The binder covered a patch of exposed β-strands, with the helices and loops around them, on an addiction module antitoxin from Cylindrospermum. This surface mixed hydrophobic side chains with polar and charged ones.

Target sequence: MKLVWSPTSKRHLVAIKEYLVDRNPKTAESVILAIQSSAKALKKTPFIGRPGRVEGTRELVIQKTSFIVVYSVTERVEILAVIHSSRMWPDSFST

Starting design, a helical minibinder of 94 residues: MSPEQRELLRELAEVLRRLDRSSASYRRVRRLYRRLRRASPSEEIRAVEAVAGSFLKLAADARDPAQRRLFRQMDGSAADKLIRLLIRERRRRR

In silico complex, binder last:
Amino acid sequence: MKLVWSPTSKRHLVAIKEYLVDRNPKTAESVILAIQSSAKALKKTPFIGRPGRVEGTRELVIQKTSFIVVYSVTERVEILAVIHSSRMWPDSFST
Amino acid sequence: MSPEQRELLRELAEVLRRLDRSSASYRRVRRLYRRLRRASPSEEIRAVEAVAGSFLKLAADARDPAQRRLFRQMDGSAADKLIRLLIRERRRRR
Repeated sequence: MKLVWSPTSKRHLVAIKEYLVDRNPKTAESVILAIQSSAKALKKTPFIGRPGRVEGTRELVIQKTSFIVVYSVTERVEILAVIHSSRMWPDSFST
Repeated sequence: MSPEQRELLRELAEVLRRLDRSSASYRRVRRLYRRLRRASPSEEIRAVEAVAGSFLKLAADARDPAQRRLFRQMDGSAADKLIRLLIRERRRRR
């Protein structure tokens, strides 16, 4: 299945990298690679993410980061946004 | 004006009513409100995206727990509206 990154999701990756570079350049690259690598797996397993808060979307939590990939599955996987997990991650993963 | 834009403007207005008018947070939210109110259809997604990004930062910096909760709620609401706009835009192009 094809994987496409929306213009908005590409802006989010740039913004995330820029923010992290100011704090720790080595960490910035590893976080971006983790996001990209985890999203690439959706080509083979498009439904591994949970149903998203917004109808018609799914959400993939990127392990060991604070980020969530929001995507849709139609004839292809489209990455819609990469957002910070705070809105879905109050104080623990159990809630 | 889209439902998302209208709803988010109402929510931003409520936040402005709760904030100290002399605070940096008030000034930042007021700028977001004005940008969103003035946004053309072609500017709407970027204006909503800016709201979500700003409230994420505001929540991280908030020292008052009630304000932190309010800003987190706004971040979530804006992010959801952004995603709804993105899905709608994609369906329109099909």

Nothing was measured in a lab: every structure and every effect described here was a computer prediction.

## Variant 1: E49A, I83L, R94E

The variant combining E49A, I83L and R94E was predicted to bind far less avidly than the starting design, which remained the current lead. On binder helix 3, E49 had made a salt bridge to target R11 and a hydrogen bond to H12. Binder I83, on helix 4, had rested against target V54 and V70, and the terminal R94 had paired with target E75. The variant could not be placed reliably, and no single swap could be blamed.

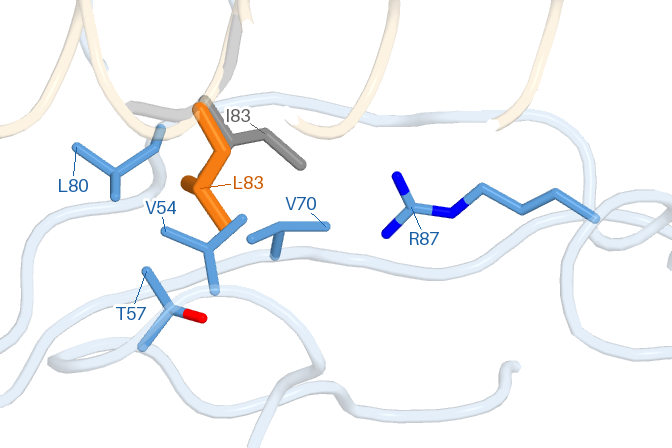
I83L overlaid on the earlier design's pose, with the old side chain gray, the new one orange and target residues, including V54 and V70, blue. Only one of the repeated predictions is pictured each time, with dashes for its possible hydrogen bonds; some don't hold up in repeat predictions, and the text doesn't count them.

## Variant 2: E49K, I83R, R94K

When E49K, I83R and R94K were introduced, the predicted complex was far weaker, and they were dropped. No dependable binding arrangement emerged. A lysine facing target R11 and an arginine among the target's valines were both plausible liabilities, but their effects were not separated.

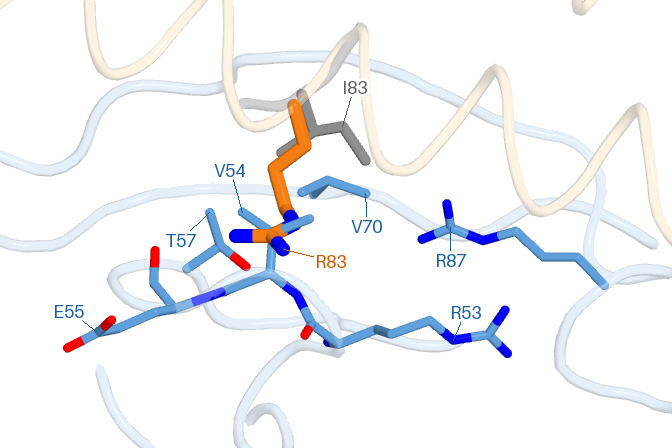
I83R overlaid on the earlier design's pose, near target R53, V54 and V70.

## Variant 3: I83L

I83L alone was set against the current lead, and its predicted binding was inferior, so isoleucine stayed. Leucine touched the same target residues, V54 and V70. The difference probably lay in shape: isoleucine branches closer to the backbone and may have fitted these valines more snugly.

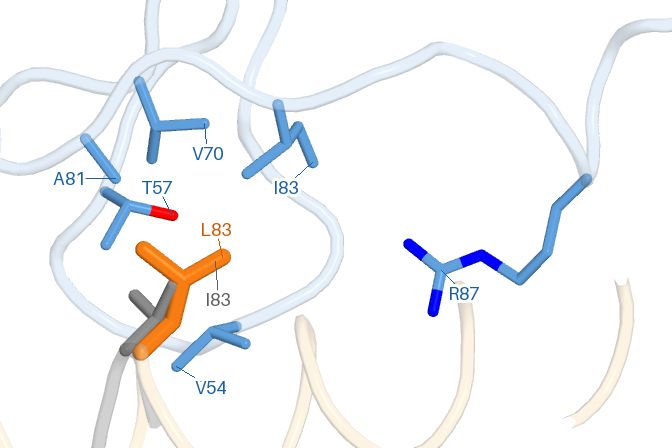
Binder swap I83L among target V54, V70, A81 and I83.

## Variant 4: L56F

Modelling L56F suggested better binding, and it entered the current lead. On helix 3, leucine had lain against target H84. Phenylalanine kept that contact and also reached target Y19, so its larger, flat ring probably helped by spanning the two aromatic side chains.

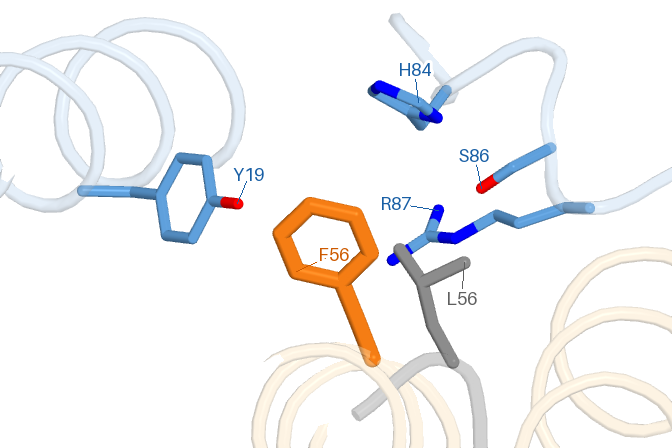
L56F beside target Y19 and H84.

## Variant 5: E49V, D75T, I87K

Introduced into the current lead, E49V, D75T and I87K produced a large loss in predicted binding and were discarded. The new contacts were too uncertain to read. Valine could not have replaced the polar bonds from E49 to target R11 and H12, and lysine brought a charge where I87 had nestled against target T57 and L80. D75 had only grazed target R87.

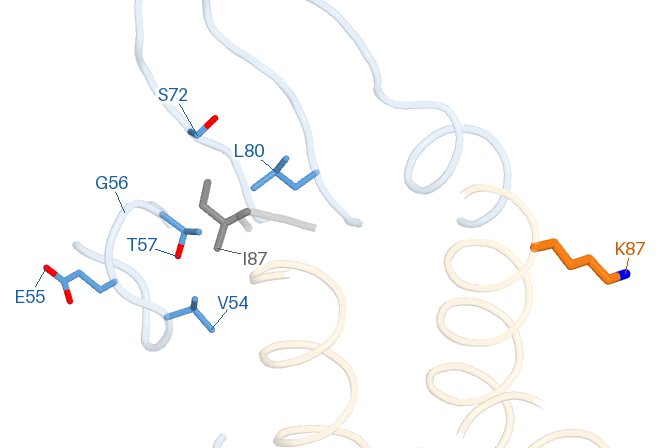
I87K overlaid on the earlier design's pose, near target T57 and L80.

## Variant 6: R46Q

The R46Q variant was predicted to bind far less avidly than the current lead and was not kept. On helix 3, R46 had lain against target R11 despite their like charges, as the flat ends of arginines can. Glutamine made no lasting contact, while binder E49 settled against R11 and lost its hydrogen bond to target H12. R46 may therefore have organised this polar cluster.

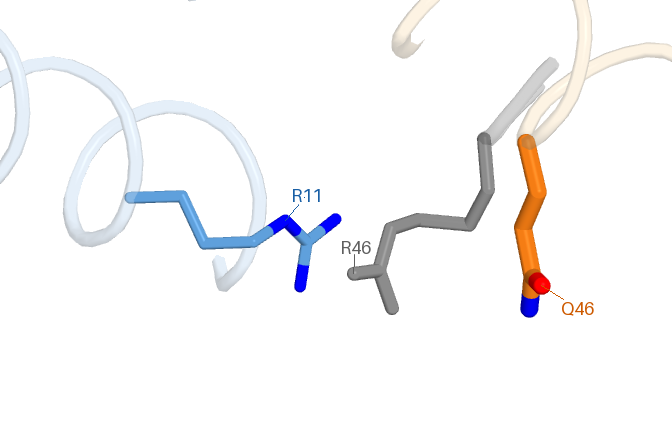
R46Q beside target R11.

## Variant 7: Q73A

With Q73A, the modelled complex was about as tight as before, and the current lead stood. Glutamine on helix 4 had brushed target F93, whereas alanine sat against target P90. Neither contact appeared to offer an advantage over the other.

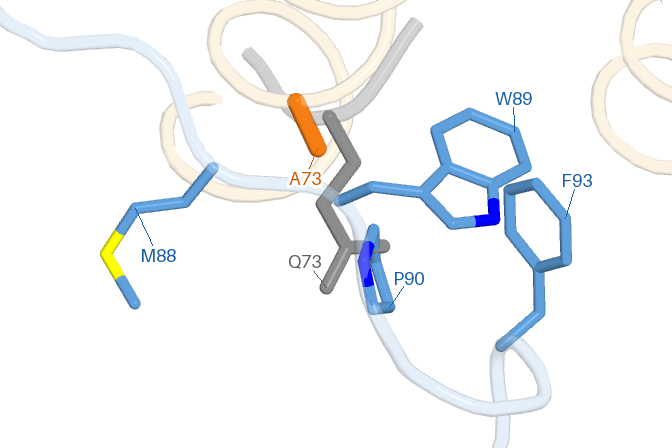
Q73A near target P90 and F93.

## Variant 8: R94K

Set against the current lead, R94K was about equal in predicted binding and was not adopted. Arginine at the binder's tip by then only skimmed target E75, and lysine did the same, consistent with a loosely held end that kept its charge.

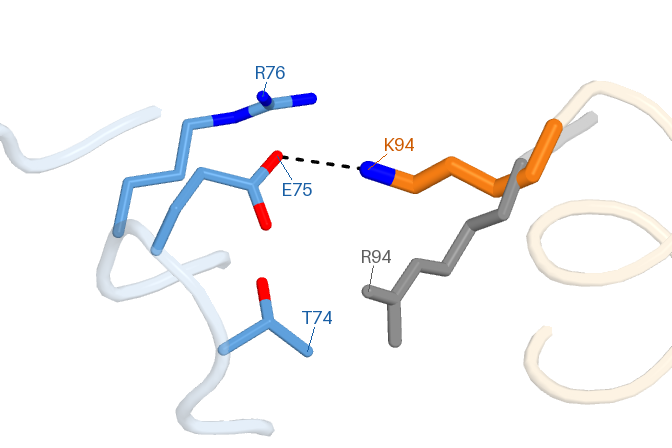
R94K near target T74, E75 and R76.

## Variant 9: D80I, I87V, R90Q

Modelling D80I, I87V and R90Q together suggested better binding, and all three helix 4 swaps were carried forward. Position 80 traded a salt bridge with target R53 and contact with W89 for hydrophobic contact with V54. The smaller V87 only brushed target T57, L80 and their neighbours. Q90 replaced a salt bridge to target E78 with hydrogen bonds to S72 and E78.

Elsewhere, binder R93 took up a salt bridge with E78, and binder A60 lost contact with target Y19. Either the new packing or the rearranged polar bonds could have helped, but no swap could be credited alone.

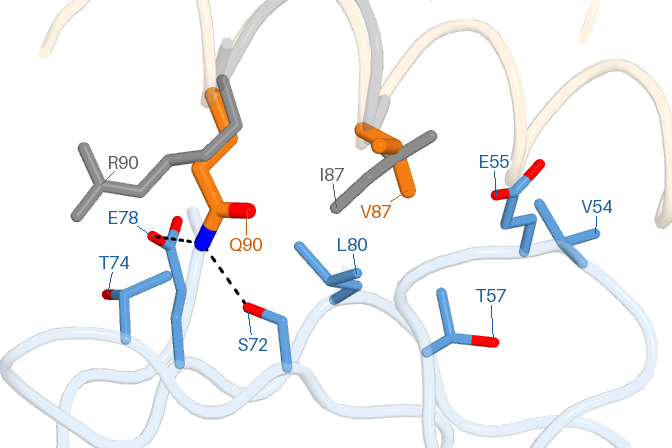
R90Q and I87V near target T57, S72, E78 and L80.

## Variant 10: Q90Y

Introduced into the current lead, Q90Y produced a loss in predicted binding, so glutamine stayed. Tyrosine lay against target T74 and E78 and hydrogen-bonded to T74, but gave up the bonds to S72 and E78. Glutamine's slimmer amide seemed better suited to linking those two strand residues.

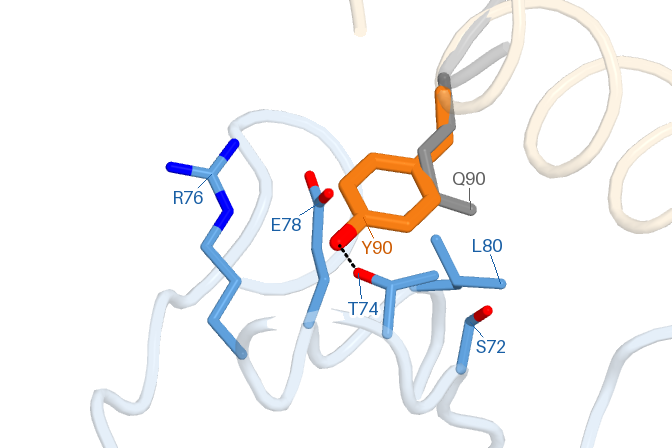
Q90Y beside target S72, T74 and E78.

## Variant 11: R72K

The R72K variant was expected to bind about as well as the current lead and was left aside. Arginine on helix 4 had no consistent partner. Lysine kept the charge and reached target M88, a contact that apparently added little.

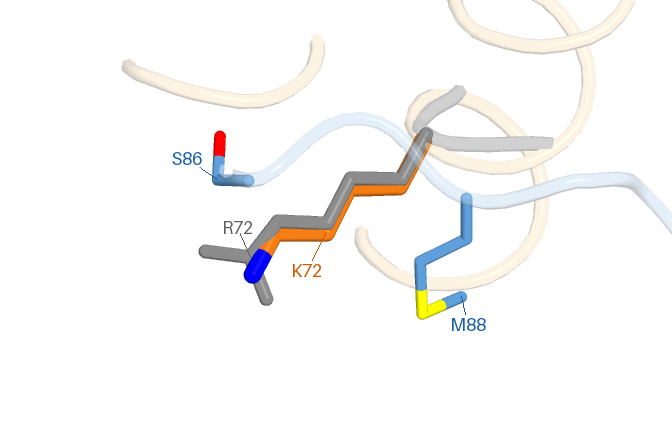
R72K near target S86 and M88.

## Variant 12: S77T

When S77T was introduced, predicted binding was essentially no different, and serine stayed. S77 on helix 4 had scarcely reached target S92, and threonine held no stable contact, suggesting a position at the margin of the interface.

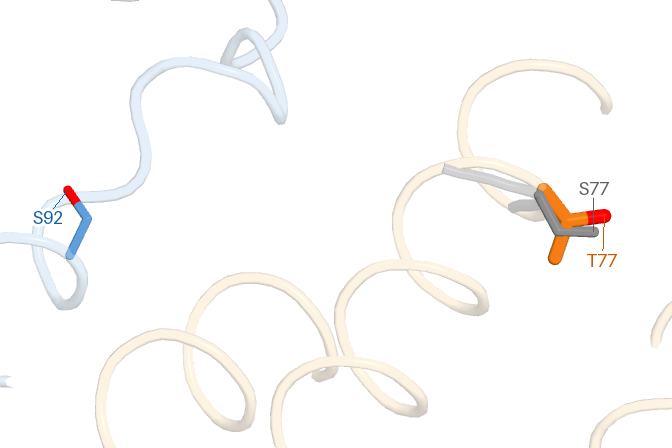
S77T near target S92.

## Variant 13: D75Y

D75Y was compared with the current lead, and its predicted binding was superior, so it was kept. Aspartate on helix 4 had formed a salt bridge with target R87. Tyrosine instead lay against target H84 and hydrogen-bonded to its backbone. The binder also shifted, bringing its F56, A59 and R72 onto target W89. The gain may have come from both the tyrosine's own contacts and this wider repacking.

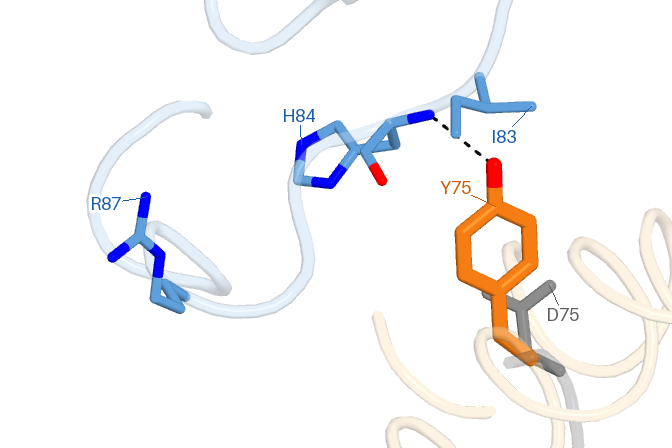
D75Y beside target I83, H84 and R87.

## Variant 14: A60V

Modelling A60V suggested roughly unchanged binding, and the current lead stood. Valine on helix 3 kept alanine's contact with target Y19 and added R23, but binder R93 lost its salt bridge to target E78. These changes may have cancelled, or both may have been minor.

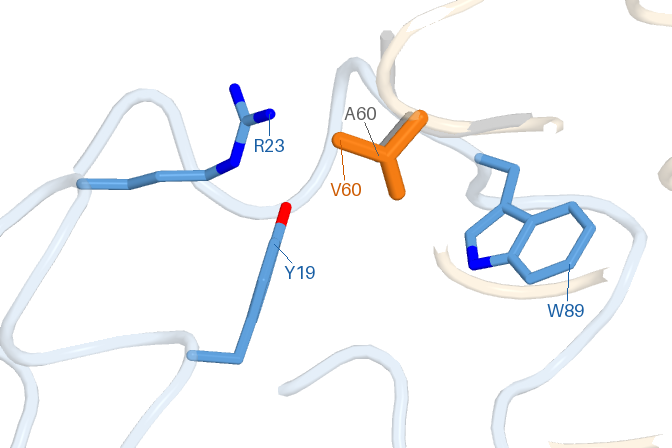
A60V near target Y19, R23 and W89.

## Variant 15: I83M, R84L, L86K

Introduced together, I83M, R84L and L86K produced a large loss in predicted binding and were rejected. Binder I83 had fitted against target V54, V70 and I83, binder R84 against V54, and binder L86 against target T8 and L80. The variant had no trustworthy placement. A charge beside L80 was one possible cause, though all three swaps altered the same packing face of helix 4.

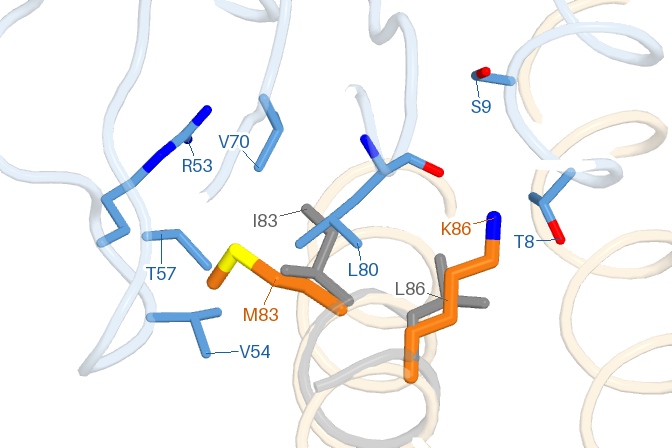
I83M and L86K overlaid on the earlier design's pose, near target T8, V54, V70 and L80.

## Variant 16: F56M, I80A, I83M

The variant with F56M, I80A and I83M was predicted to bind far less avidly than the current lead and was dropped. M56 kept target Y19 and H84 but lost W89, while A80 lost target R53 and hardly reached V54. M83 kept isoleucine's partners and added target A81, and binder E49 gained packing against target H12. Thinner packing at 56 and 80 could have explained the loss, although a cost from the flexible methionine at 83 was not excluded.

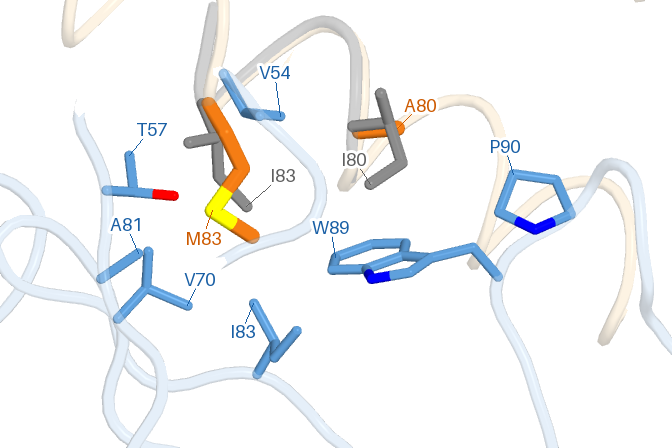
Binder swaps I83M and I80A near target V54, V70, A81 and I83.

## What the predictions favored

The best design was variant 13, which carried L56F, D75Y, D80I, I87V and R90Q and was predicted to bind far better than the start.

Final sequence: MSPEQRELLRELAEVLRRLDRSSASYRRVRRLYRRLRRASPSEEIRAVEAVAGSFFKLAADARDPAQRRLFRQMYGSAAIKLIRLLVREQRRRR

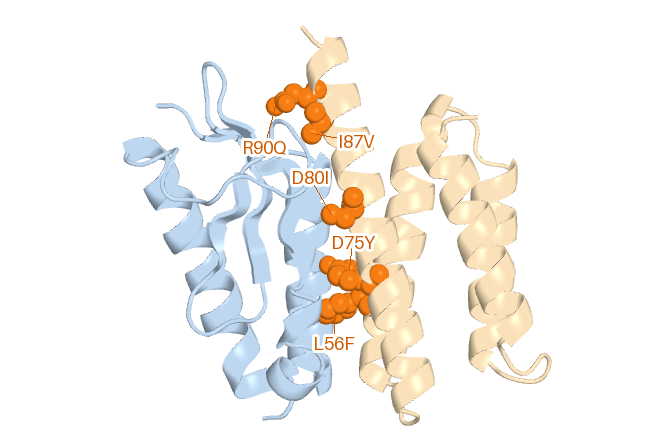
The whole final complex, with the target pale blue, the binder pale orange and side chains that differ from the start as orange spheres.

On binder helix 4, the predictions favored a hydrophobic face of I80, I83 and L86 over target V54, V70 and L80. Isoleucine was preferred to leucine at 83, while the evidence for 80 and 86 came only from combined swaps. Beside this face, glutamine at 90 suited target S72 and E78 better than tyrosine did.

Around target Y19, H84 and W89, they favored aromatic side chains: phenylalanine at binder position 56 and tyrosine at 75, even at the price of a salt bridge. At target R11 and H12, they favored keeping binder R46 and probably E49, which was never changed alone.

The changes to avoid were replacing R46 with glutamine and, judging from combined swaps, putting positive charges at binder positions 83, 86 or 87 or trimming the side chains at 56 and 80. The single swaps at 60, 72, 73, 77 and 94 made little predicted difference, even when they added a contact.